The target was small ribosomal subunit protein uS15: MTVSKERKAELTAEFGATPQDTGNPRVQVAILTERIRELTEHMKSHQKDFHTRRGLLMLVGRRRRLLSYIKKNDILEYRELIAKLGIRDNIQ

The starting binder was a nanobody (VHH): QLQLVESGGGLVQAGGSLRLSCTASGSYALMGWFRQGPGKEREFVAVIHVKEGKTYYVDSVKGRFTISRDNAKNTLYLQMNSLKSEDTAVYYCAATSPLRPGKNYWGKGTRVTVSS

The predicted pose of the binder on its target:
């Protein structure tokens, strides 16, 4: 369950400052969100795939840390980003 | 240069309406409103993406508040309808500059008091 090179390019253009802005935390959150959603759908029909479940939890943790970083640096950007991606506001 | 000045606050009865304005100098990627009620932390109200015009709201104000912007006047608005006592707060205009990522700019605030 990986995000294709073409899809990463689309997300970079949509969420980054430039099409080459791949290191932008905002872009990284968008990519992680897509991976998390894909793996979440997979787990609905493969609940005993414990290796994939562990990977999903690690991605959720990574996204949470990036969101916390964004929130501390720019609360307005954080609010826009979570609303755009449909992520619940549970970062303290 | 990067100045945000709010206006339009006041005393209003529950069920009433107010329109807040925020006059800005400079260019911004995002603009929004936050509020701080008595004894509470500052909370998000609404945000608008300056170029795309997309808007997002906290759930408690959806359907009652409308954020908008007049690009020619570089002025941000918050139309507040069906006001409730819990909307009583100091309202702050906020913005993010594309030239200085990671820094928010804030106004001094305008007070809104909703009486029951």

Residues were numbered sequentially along each chain, without an antibody numbering scheme. The site was a mostly helical surface where hydrophobic Ile75 and Leu76 of the target lay among acidic Asp74, Glu77 and Glu80. Binder Leu30, Phe34, Val47 and Trp106 covered the hydrophobic pair, while binder Thr96 and Asn104 hydrogen-bonded to target Asp74. Further along the helix, binder Phe44 met target Arg79, and binder Tyr56 lay against target Glu80, Ala83 and Lys84.

All structures and outcomes were computed rather than measured, by comparing predicted interfaces. Each variant was ranked against the current lead, the best design up to that step.

## Step 1: G102L

Binder Gly102, in the CDR3 loop, only grazed target Asn73 and Asp74. When it was replaced with leucine, predicted affinity decreased, and the starting design remained the current lead. The variant could not be placed reliably on the target. In this background, the loop may have needed glycine's small size or backbone freedom.

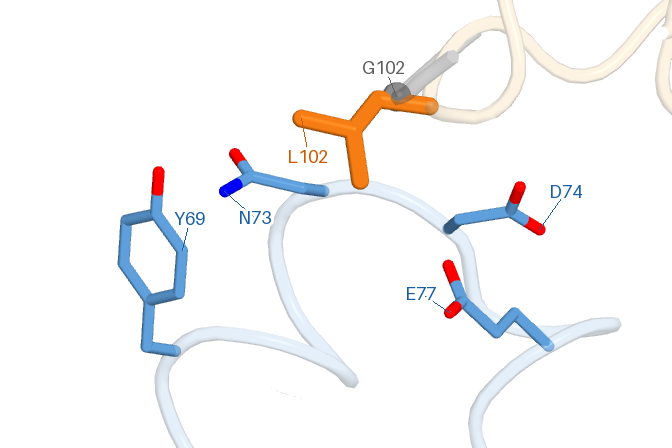
G102L near target Tyr69, Asn73, Asp74 and Glu77, with the old side chain gray, the new one orange and target residues blue. The close-ups each come from a single predicted structure, whose polar contacts are dashed; the text counts only contacts that most of the models share.

## Step 2: A95M

Methionine replaced binder Ala95, which sat at the base of CDR3 in marginal contact with target Leu76. Predicted affinity increased greatly, and the variant became the current lead. Met95 touched Leu76 just as lightly, so the contacts did not explain the gain. The longer side chain may have filled space within the binder and steadied the loop.

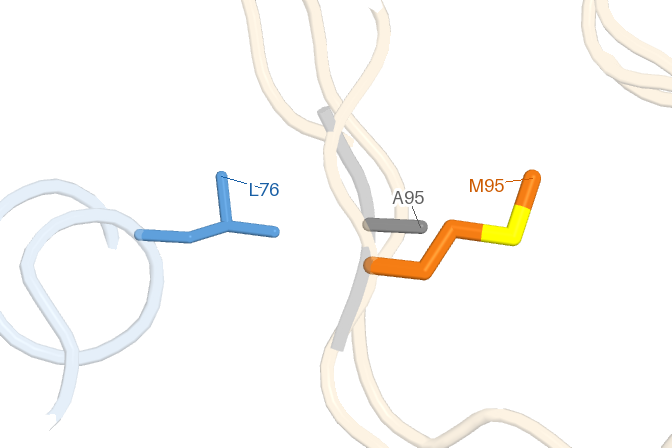
A95M beside target Leu76.

## Step 3: M95A/K103Y/N104A

Three binder positions changed together. Met95 had brushed target Leu76, Lys103 had skimmed target Asn73 and Asp74, and Asn104 had hydrogen-bonded to target Asp74 and the Ile75 backbone. The result was a far poorer predicted binder, with no dependable position on the target. Giving up methionine and the Asn104 amide could both have contributed, but the effects could not be separated.

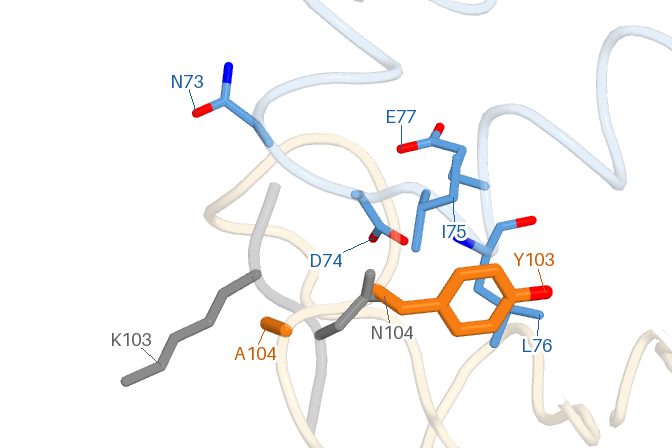
N104A and K103Y beside target Asn73 through Glu77.

## Step 4: G102L

Leucine was tried again at binder Gly102, still at the fringe of target Asn73 and Asp74, this time with Met95 present. The substitution was predicted to be very harmful and was dropped. No credible complex emerged, suggesting that Met95 did not help the loop accommodate leucine.

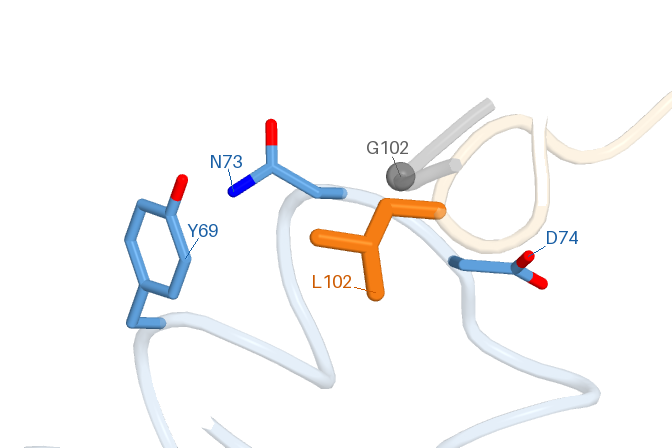
G102L with target Tyr69, Asn73 and Asp74.

## Step 5: M31R/A94L/G102K

This step put positive charges at binder Met31 and Gly102 and enlarged binder Ala94. Met31 and Ala94 had lightly touched target Leu76, while Gly102 bordered target Asn73 and Asp74. Predicted affinity decreased sharply, leaving the current lead in place. The binding geometry was unresolved. Although positive charge might seem suited to an acidic site, charge or bulk near Leu76 may have disturbed hydrophobic packing.

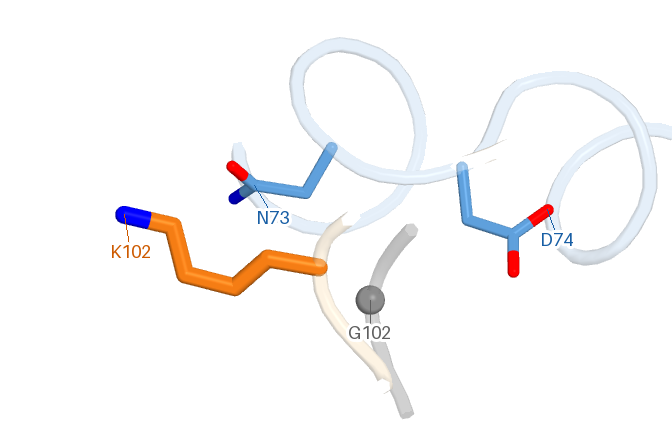
G102K next to target Asn73 and Asp74.

## Step 6: T96M

Binder Thr96, which rested against target Asp74 and hydrogen-bonded to it, became methionine. This made a much poorer predicted binder, and threonine was retained. The new contacts were uncertain, but methionine has no side-chain donor for a carboxylate, so loss of the hydrogen bond was a likely cause.

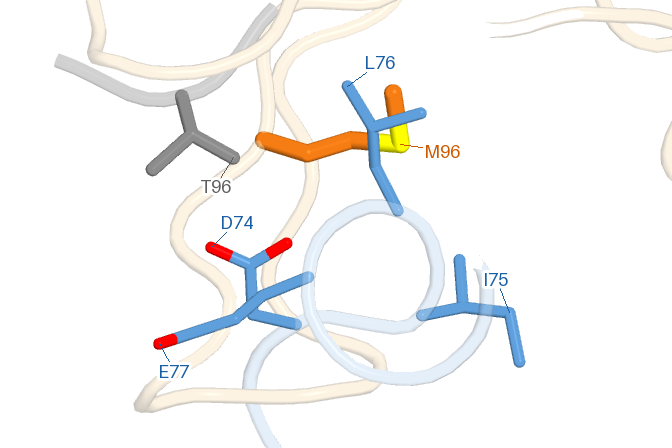
T96M facing target Asp74, Ile75, Leu76 and Glu77.

## Step 7: H49N/R100Y/G102L

One substitution at the start of CDR2 accompanied two in CDR3. Binder His49 had grazed target Arg26 and Glu80, binder Arg100 had no consistent partner, and binder Gly102 lay at the edge of target Asn73 and Asp74. Predicted affinity increased, and all three substitutions joined Met95 in the current lead.

Asn49 hydrogen-bonded to target Glu80, and Leu102 settled against target Tyr69 and Ile70, nonpolar surfaces well suited to leucine. Tyr100 made no lasting contact. Since G102L alone had twice been predicted to be harmful, its effect apparently depended on one or both companions, perhaps through a shift in the loop.

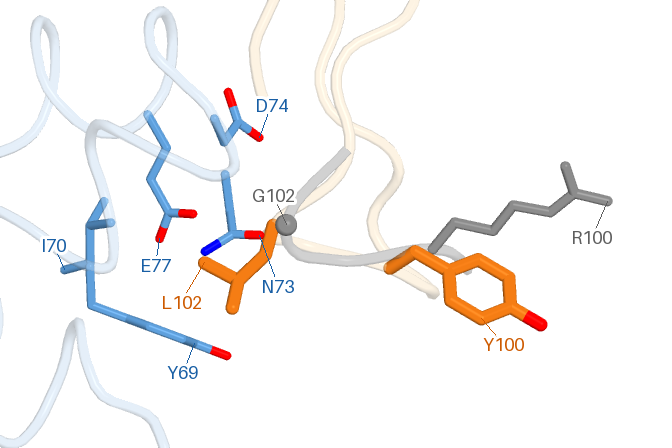
G102L and R100Y with target Tyr69, Ile70, Asn73, Asp74 and Glu77.

## Step 8: L30T/T96Q/P101T

Before these substitutions, binder Leu30 in CDR1 lay across target Leu76, Glu77 and Glu80. Binder Thr96 bonded to target Asp74, and binder Pro101 brushed Asp74 and Glu77. The variant was a poorer predicted binder and was set aside.

Gln96 hydrogen-bonded to both Asp74 and Glu77, and binder Asn49 and Asn104 gained contact with target Glu80 and Leu76, respectively. However, Thr30 did not reach Glu77, and binder Tyr56 lost its contact with Glu80. The lost packing may have outweighed the added hydrogen bond, which would have had to compete with water.

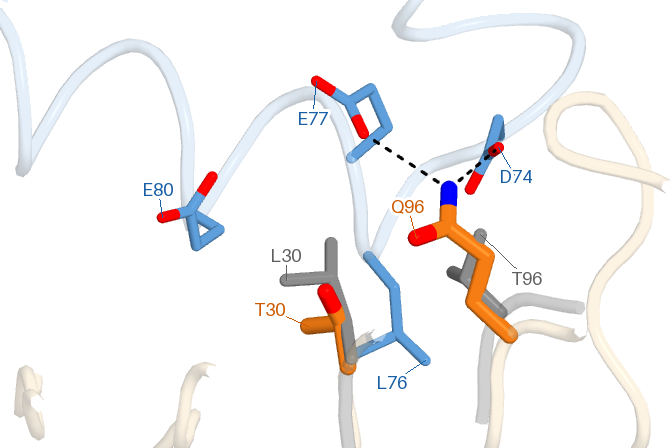
L30T and T96Q against target Asp74, Leu76, Glu77 and Glu80.

## Step 9: N104R

Arginine replaced binder Asn104, the hydrogen-bond partner of target Asp74 and the Ile75 backbone. A large decrease in predicted affinity ruled it out, and no trustworthy arrangement was found. Arginine complements aspartate in charge, but it was probably too long to reproduce the bonds of the compact amide.

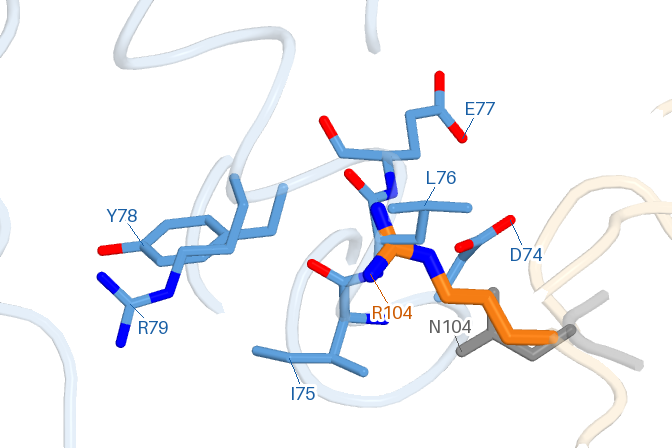
N104R alongside target Asp74 through Arg79.

## Step 10: K51W

Binder Lys51, in CDR2, hydrogen-bonded to the backbone of target Ala13. Exchanging it for tryptophan was predicted to be severely harmful, so lysine stayed. The variant's placement was unclear. A rigid, bulky ring presumably could not reach the backbone as the flexible lysine had.

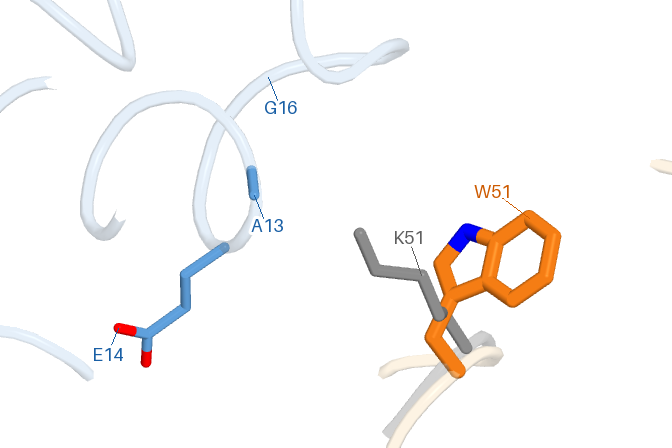
K51W near target Ala13, Glu14 and Gly16.

## Step 11: V47F/E52R/L102Y

Two binder side chains grew and a third reversed its charge. Framework Val47 had sat against target Leu76 and Glu80, and Leu102 against target Tyr69 and Ile70. Glu52 had formed a salt bridge with target Lys84, close to the like-charged Glu14 and Glu80. Predicted affinity decreased steeply, and the current lead stood. With no well-defined complex, crowding by the rings and loss of the salt bridge both remained plausible causes.

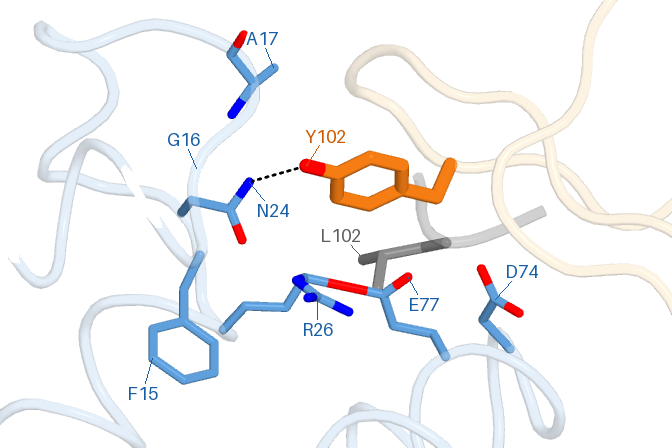
L102Y with target Phe15, Gly16, Ala17, Asn24, Arg26, Asp74 and Glu77.

## Step 12: E52D

Binder Glu52, paired with target Lys84, was shortened by one methylene group with its charge preserved. The variant was a far poorer predicted binder and was not kept. Its contacts could not be established. Aspartate may have fallen short of Lys84 while still being repelled by target Glu14 and Glu80.

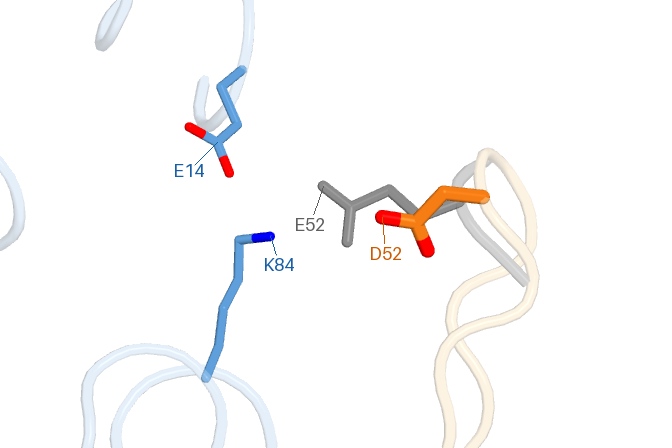
E52D with target Glu14 and Lys84.

## Step 13: N49D/L102G/N104D

Binder Asn49 and Asn104, bonded to target Glu80 and Asp74 respectively, became aspartates. Binder Leu102, against target Tyr69 and Ile70, reverted to glycine. The combination was predicted to be strongly harmful and was discarded. It gave no clear binding mode, probably because donors had become negative charges facing carboxylates while a hydrophobic contact was also removed.

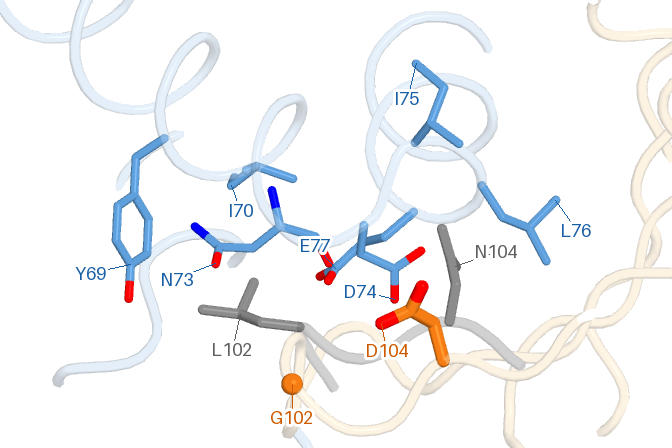
N104D and L102G with target Tyr69, Ile70 and Asn73 through Glu77.

## Step 14: V47H

Histidine took the place of binder Val47, which lay against target Leu76 and Glu80. Predicted affinity decreased by a wide margin, and valine was retained. The binder found no settled orientation. A larger, polar ring was probably a poor match for the aliphatic surface of Leu76.

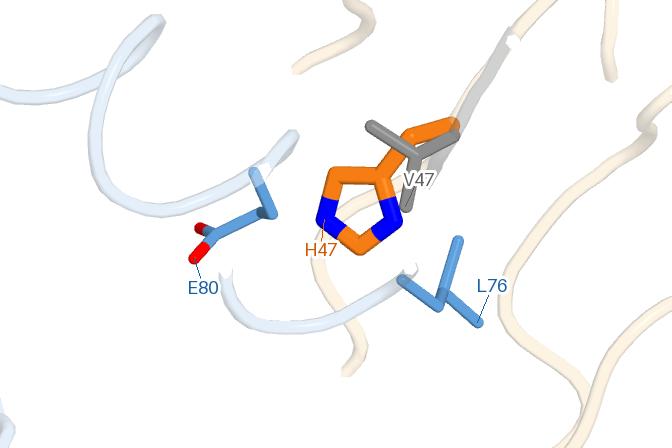
V47H beside target Leu76 and Glu80.

## Step 15: L30Y/Y100R/L102E

Binder Leu30 had covered target Leu76, Glu77 and Glu80, binder Tyr100 lacked a steady partner, and binder Leu102 met target Tyr69 and Ile70. Changing them to tyrosine, arginine and glutamate gave a much poorer predicted binder, which was passed over. Its interface was too uncertain to read. Bulk at position 30 or an acid facing nonpolar residues at 102 could have been responsible.

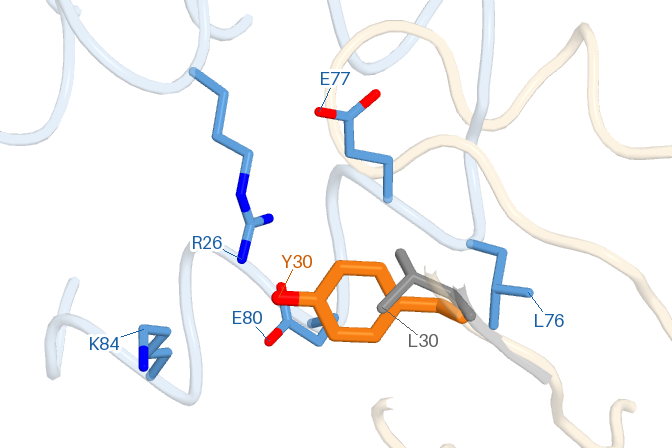
L30Y among target Arg26, Leu76, Glu77, Glu80 and Lys84.

## Step 16: N49D/E52D/N104A

These substitutions altered the polar links from binder Asn49 to target Glu80, binder Glu52 to target Lys84, and binder Asn104 to target Asp74 and Ile75. Predicted affinity decreased greatly, and the current lead was unchanged. No reliable complex was obtained. E52D alone had already caused a large predicted loss, so this step said little about the other two.

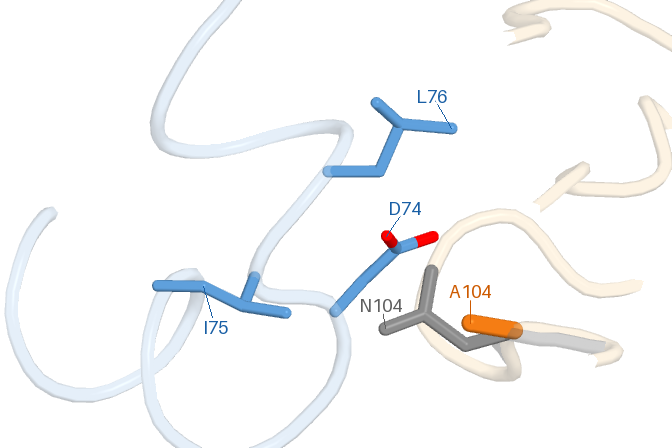
N104A near target Asp74, Ile75 and Leu76.

## Step 17: P101Q

Glutamine replaced binder Pro101, a CDR3 residue in faint contact with target Asp74 and Glu77. The substitution was predicted to be helpful and entered the current lead. Gln101 had no persistent target contact, but binder Leu99 now met target Ala17, and binder Tyr100 met target Gly16 and Ala17. Removing proline's backbone constraint may have let these neighbours reach the target loop.

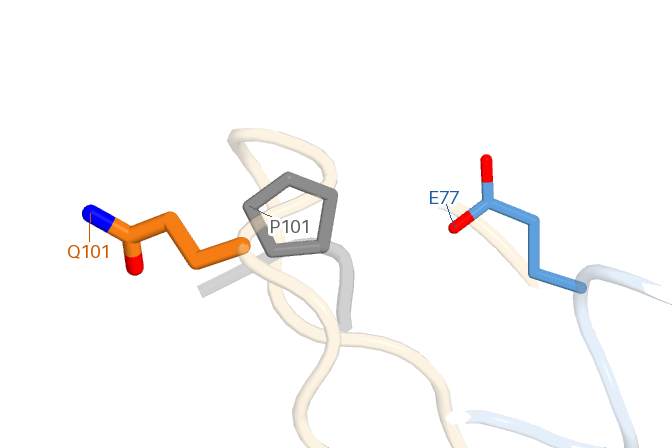
P101Q with target Glu77.

## The resulting design and its site

The best predicted binder in the series came from step 17. It carried H49N/A95M/R100Y/P101Q/G102L and ranked far above the start: QLQLVESGGGLVQAGGSLRLSCTASGSYALMGWFRQGPGKEREFVAVINVKEGKTYYVDSVKGRFTISRDNAKNTLYLQMNSLKSEDTAVYYCAMTSPLYQLKNYWGKGTRVTVSS

Its interface was modelled with confidence. Besides touching Gly16 and Ala17, binder Tyr100 lay against target Arg26 and Glu77, hydrogen-bonded to Arg26 and made a backbone hydrogen bond to target Asn24. Binder Leu102 contacted target Tyr69, Ile70 and Asn73.

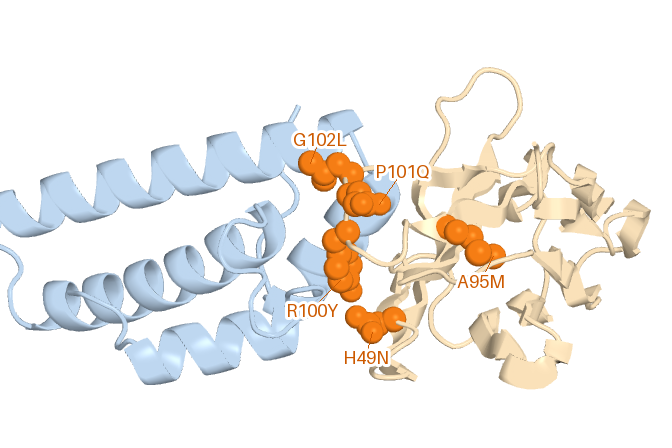
The whole final complex, with the target pale blue, the binder pale orange and side chains that differ from the start as orange spheres.

The predictions favored a hydrophobic cover for target Ile75 and Leu76, formed by the binder's aliphatic Leu30 and Val47 and aromatic Phe34 and Trp106. Those two aromatics, like binder Phe44 and Tyr56, were never varied. Around this core, the preferred binder side chains were polar groups of suitable reach: small neutral donors at 96 and 104 for target Asp74, an amide at 49 for target Glu80, lysine at 51 for the target Ala13 backbone, and glutamate at 52 for target Lys84. In and beside CDR3, the predictions favored methionine at 95 and glutamine over proline at 101, with leucine at 102 favored only in the company of Asn49 and Tyr100.

Single substitutions argued against histidine at binder position 47, tryptophan at 51, a shorter acid at 52, methionine at 96 and arginine at 104. Combined substitutions suggested, less directly, avoiding acids opposite target Asp74 and Glu80, and keeping hydrophobic packing intact even when an extra hydrogen bond was on offer.